The target is a HEPN domain-containing protein.

Target sequence: MDEKLKSNLDKWQYKAENDIKTAQQLLESDEPVTDSVCFHAQQAVEKFLKMYLVYEGIEPVKTHIISELLVLCIKKSDDFSSLNDVNYLTEYAVSMRYPDDFYIPIVEEAEQALEDAIKVRDFVLNKINF

Starting minibinder sequence: MDEVLERLERRLRRIVELYDRGEIGEEVERLIEEMAEILGRYPREKAHEYIEALYFKAIRIRRRKRRGLEFKRFVHRALAKIVLRAFGR

All structures, and all judgments of whether binding rises, falls or holds, are computed rather than measured.

## Candidate 1: H48Y+I51V

With H48Y+I51V in the binder's third helix, predicted binding comes out far weaker than for the starting design, which remains the template (the best design so far). Binder His48 hydrogen-bonds to target Glu68 and rests against target Thr63; tyrosine keeps only packing with Glu68. Valine at 51 retains target Ile65 but loses Glu68, so both substitutions loosen the hold on one glutamate.

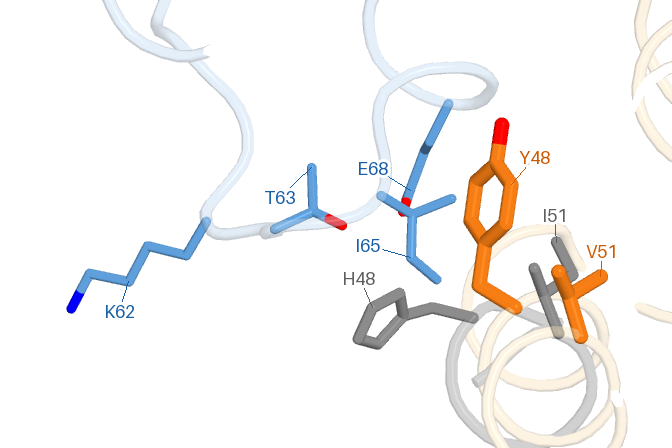
H48Y+I51V near target Thr63, Ile65 and Glu68, with old side chains gray, new ones orange and target residues blue. These views use one predicted model apiece and draw its polar contacts as dashes; a bond that most other predictions lack is treated as absent in the text.

## Candidate 2: I59P+R62V

As far as binding goes, I59P+R62V is predicted to be detrimental, and the template stands. Replacing binder Arg62 removes a salt bridge to target Glu91, while proline at 59 trades target Val94 for Ser95. Proline lacks a backbone amide hydrogen and may also disturb helix 3.

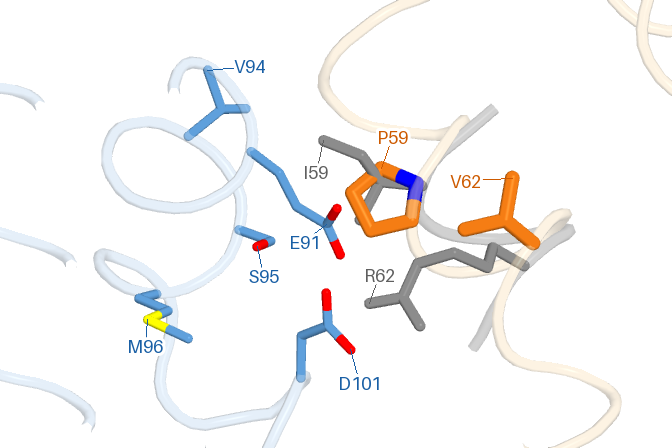
I59P+R62V near target Glu91, Val94 and Ser95.

## Candidate 3: K72Q+A80G

With K72Q+A80G in helix 4, modelled binding is stronger, and this candidate becomes the template. Binder Gln72 gives up lysine's salt bridge to target Glu109, but keeps target Tyr88 and Tyr92 as partners and adds a hydrogen bond to target Glu91. Binder Arg62 takes over the Glu109 bridge and hydrogen-bonds to target Tyr103. Glycine at 80 only grazes target Asn87, where alanine packs. The reorganized polar network may explain the gain, though neither substitution is tested alone.

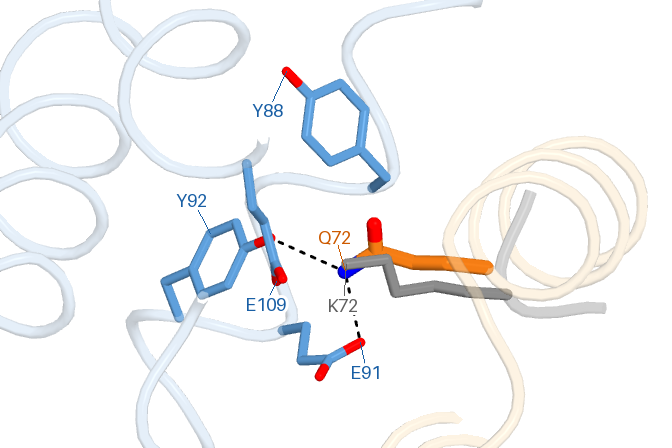
K72Q among target Tyr88, Glu91, Tyr92 and Glu109.

## Candidate 4: I59M+R63K

For I59M+R63K, the computed call is far worse, and the template is kept. There, binder Ile59 lies against target Glu91 and Val94, while binder Arg63 bonds with target Glu91, Ser95 and Asp101. Lysine offers fewer hydrogen-bond donors and methionine is longer than isoleucine, but the candidate cannot be placed reliably on the target, so either explanation is conjecture.

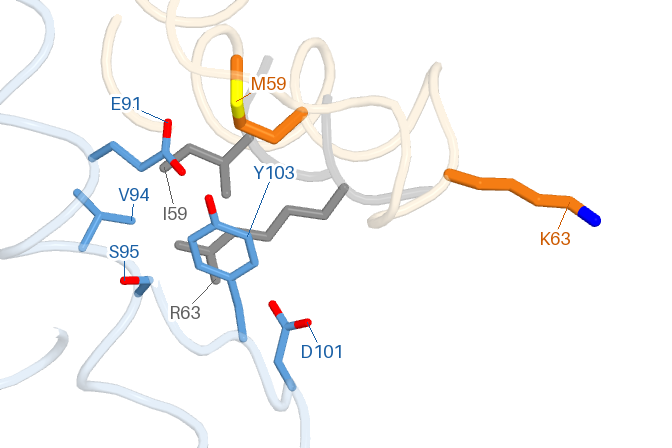
I59M+R63K laid onto the template's pose, near target Glu91, Val94, Ser95, Asp101 and Tyr103.

## Candidate 5: L84I+G88L

If L84I+G88L is introduced, binding is expected to improve, and both substitutions carry forward. Binder Ile84, in helix 4, keeps target Val71 and adds target Ile74 and Asn84. In the terminal loop, where glycine scarcely meets the target, binder Leu88 settles against target Ile74 and Lys75. Together they plausibly bury more of this largely nonpolar patch.

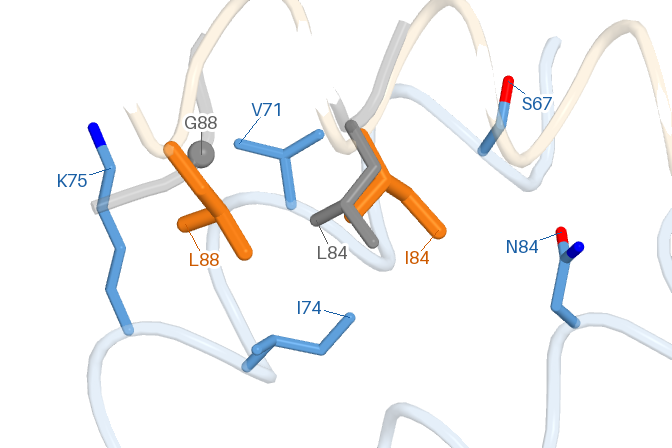
L84I+G88L near target Val71, Ile74, Lys75 and Asn84.

## Candidate 6: R73D+I84K

With R73D+I84K, predicted binding comes out far weaker, and neither substitution is kept. No dependable bound structure emerges, but the template suggests two causes. Binder Arg73 pairs with target Asp116, which aspartate would repel, and lysine at 84 would bring a charge against nonpolar target Val71 and Ile74.

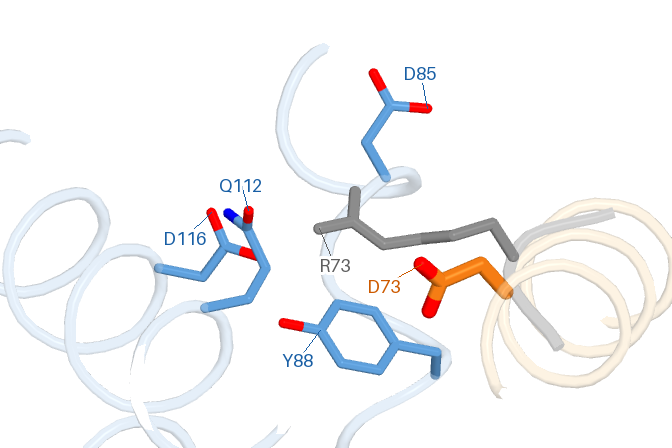
R73D laid onto the template's pose, near target Asp85, Tyr88 and Asp116.

## Candidate 7: E52L+R62A+G80Y

For binding, E52L+R62A+G80Y is computed to be highly detrimental, so the template stays. Binder Leu52 gains packing with target Ile65, and binder Tyr80 with target Leu70, Asn84 and Asn87. Alanine at 62, however, forfeits arginine's bonds to target Glu91, Tyr103 and Glu109. That loss may outweigh the new packing, or the tyrosine may crowd the interface.

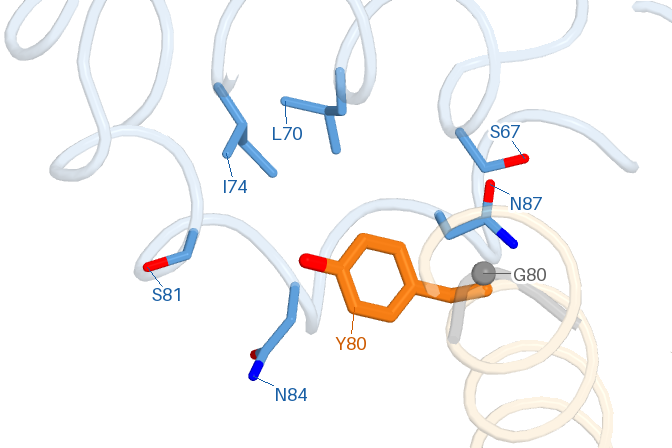
G80Y near target Leu70, Asn84 and Asn87.

## Candidate 8: R60K+R63I+I84V

With R60K+R63I+I84V in place, modelled binding is weaker than for the template, which is retained. Binder Ile63 meets target Met96 and Tyr103 but cannot reproduce arginine's bonds to target Glu91 and Ser95. The smaller binder Val84 keeps only target Ile74, and binder Lys60 merely brushes target Tyr98. Lost charge pairing and thinner packing may both contribute.

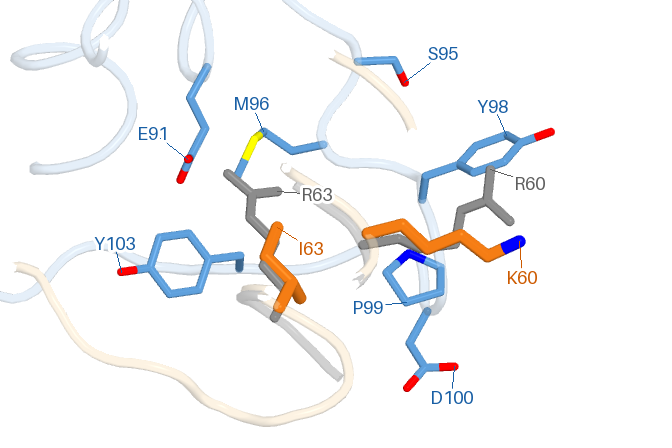
R60K+R63I near target Glu91, Ser95, Met96, Tyr98 and Tyr103.

## Candidate 9: L69A+R77K

For L69A+R77K, the predicted call is no appreciable difference, leaving the template unchanged. Like arginine, binder Lys77 forms a salt bridge with target Asp85 and a backbone hydrogen bond with target Asn84. Alanine at 69 loses leucine's contact with target Glu109, a loss that is either minor or offset by new helix 3 contacts with target Met96 and Asp101.

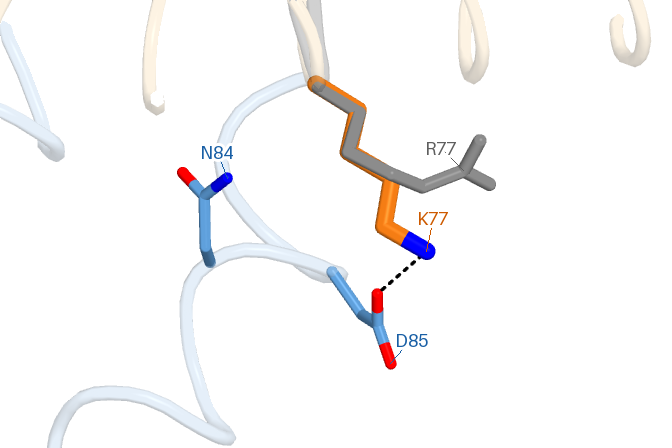
R77K beside target Asn84 and Asp85.

## Candidate 10: I59V+L69M+H76F

If I59V+L69M+H76F is introduced, the computed verdict is improvement, giving a new template. Binder Val59 exchanges target Ser95 for the more hydrophobic Met96. Binder Met69 reaches beyond target Glu109 to Glu108 and Gln112. Binder Phe76 preserves histidine's contacts with target Asn87 and Tyr88 and also leans on target Glu91. Broader packing is a likely cause, but no single substitution can be credited.

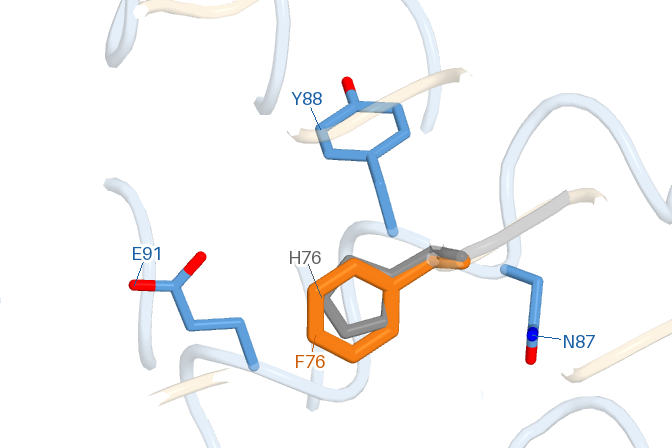
H76F near target Asn87, Tyr88 and Glu91.

## Candidate 11: Y55R+R64E

With Y55R+R64E in helix 3, predicted binding comes out far weaker, and the template holds. Binder Tyr55 packs against target Ile65, Asn87 and Thr90 and hydrogen-bonds to target Ser67 and Asn87. Arginine keeps only Thr90, and its new salt bridge to target Glu91 apparently does not compensate. Reversing the charge of binder Arg64 also removes a bridge to target Asp101.

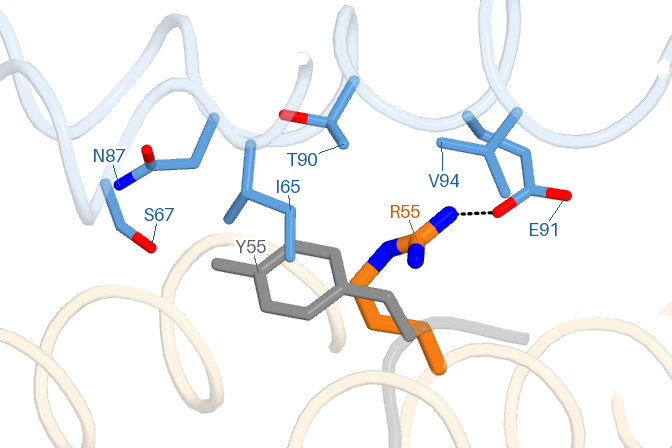
Y55R among target Ile65, Ser67, Asn87, Thr90 and Glu91.

## Candidate 12: R73K+F76Q+G80A

As far as binding goes, R73K+F76Q+G80A is predicted to be strongly detrimental and is not carried forward. Binder Lys73 loses arginine's contacts with target Asp85, Tyr88 and Asp116, and binder Gln76 loses the ring's packing with target Glu91. Alanine at 80 meets target Asn87 while binder Tyr55 loses it, so even a methyl group might intrude here. These effects cannot be separated.

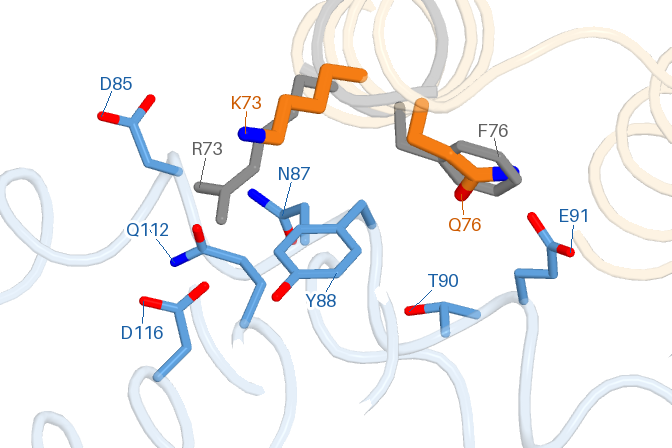
R73K+F76Q near target Asp85, Tyr88, Glu91 and Asp116.

## Candidate 13: F56V+F87Y

With F56V+F87Y in place, modelled binding is about the same, so the template remains. Binder Val56 keeps target Val94 but loses Met96. Binder Tyr87 still rests on target Val71 and exchanges a backbone hydrogen bond to target Lys75 for a hydrogen bond to target Glu68. Gains and losses may cancel.

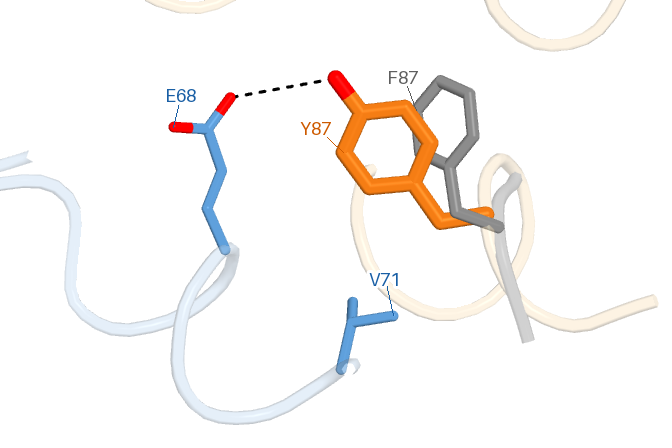
F87Y beside target Glu68 and Val71.

## Candidate 14: R73K+K81E+V83W

For R73K+K81E+V83W, the computed call is essentially no difference, and the template is unchanged. This time binder Lys73 retains target Tyr88 and Asp116, suggesting that lysine alone does not explain candidate 12. Binder position 81 hardly touches the target with either charge, and binder Trp83 adds target Val71 to valine's contacts without evident net benefit.

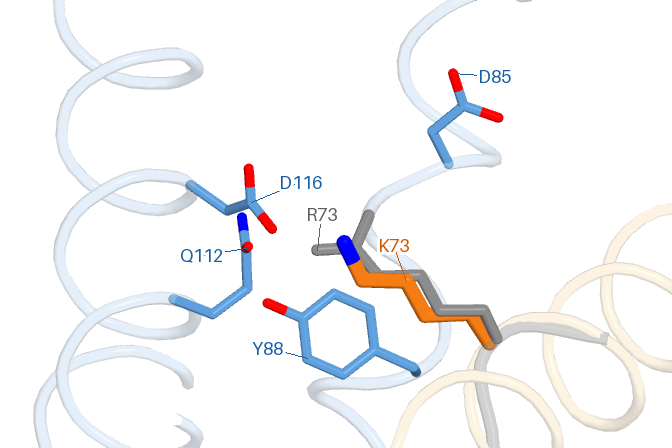
R73K near target Asp85, Tyr88, Gln112 and Asp116.

## Candidate 15: H48L+R62K

If H48L+R62K is introduced, the predicted verdict is impairment, and the template stands. Binder Leu48 cannot make histidine's hydrogen bond to target Glu68. Binder Lys62 keeps arginine's salt bridges and hydrogen bond, losing only packing with target Tyr103. This points tentatively to position 48, as does candidate 1.

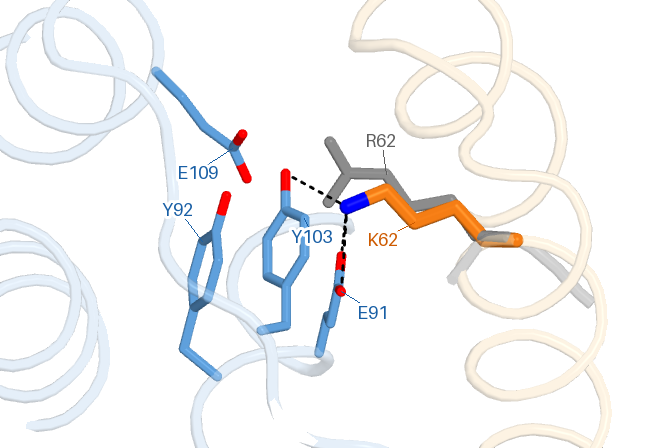
R62K near target Glu91, Tyr103 and Glu109.

## Candidate 16: R73K+L79P

With R73K+L79P, computed binding comes out far weaker, and the template is retained. The bound arrangement is too uncertain to yield contacts. Because R73K is tolerated in candidate 14 and binder Leu79 only skims target Asn87, disruption of helix 4 by proline is the likelier cause.

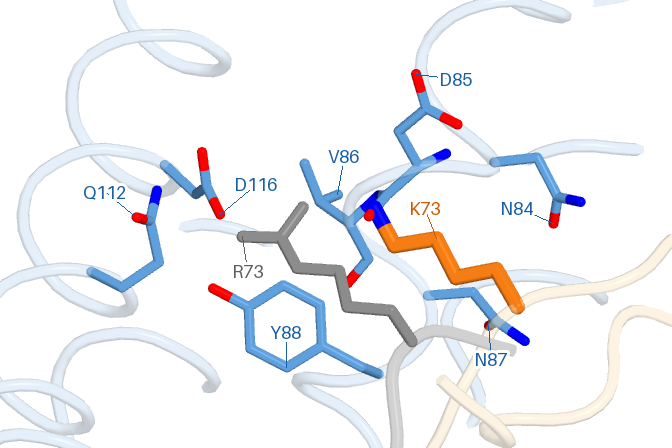
R73K laid onto the template's pose, near target Asp85, Tyr88 and Asp116.

## The resulting design

The best design is candidate 10, which carries I59V+L69M+K72Q+H76F+A80G+L84I+G88L. Its interface is confidently modelled, and its predicted binding is far stronger than the starting design's.

Final sequence: MDEVLERLERRLRRIVELYDRGEIGEEVERLIEEMAEILGRYPREKAHEYIEALYFKAVRIRRRKRRGMEFQRFVFRALGKIVIRAFLR

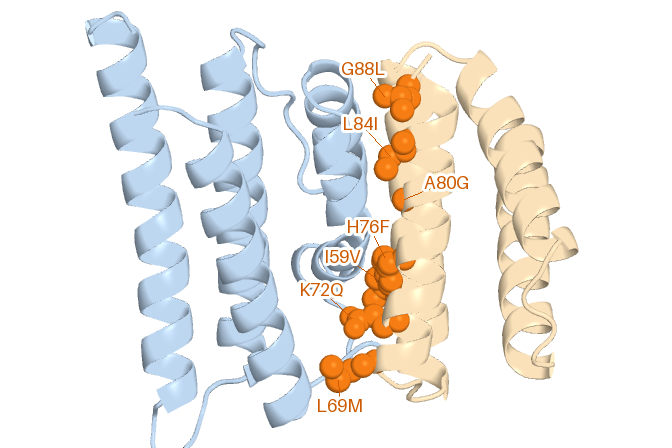
The whole final complex, with the target pale blue, the binder pale orange and side chains that differ from the start as orange spheres.

The predictions favor a binder that meets this target's acidic residues with positive charges: Arg62 and Arg63 at target Glu91, Arg64 at target Asp101, and arginine or lysine at 73 and 77 facing target Asp116 and Asp85. They also favor hydrogen bonds from binder His48 to target Glu68, binder Tyr55 to target Ser67 and Asn87, and binder Gln72 to target Glu91 and Tyr92.

Nonpolar packing completes the preferred interface: binder Val59 against target Val94 and Met96, binder Met69 along target Glu108 to Gln112, binder Phe76 on target Tyr88, and binder Ile84 and Leu88 around target Ile74. Binder positions 56, 81, 83 and 87 appear more permissive, although every preference here is inferred from grouped substitutions. The predictions disfavor proline within either contact helix, removal or reversal of the paired positive charges, bulk at binder position 80 and a charge at binder position 84.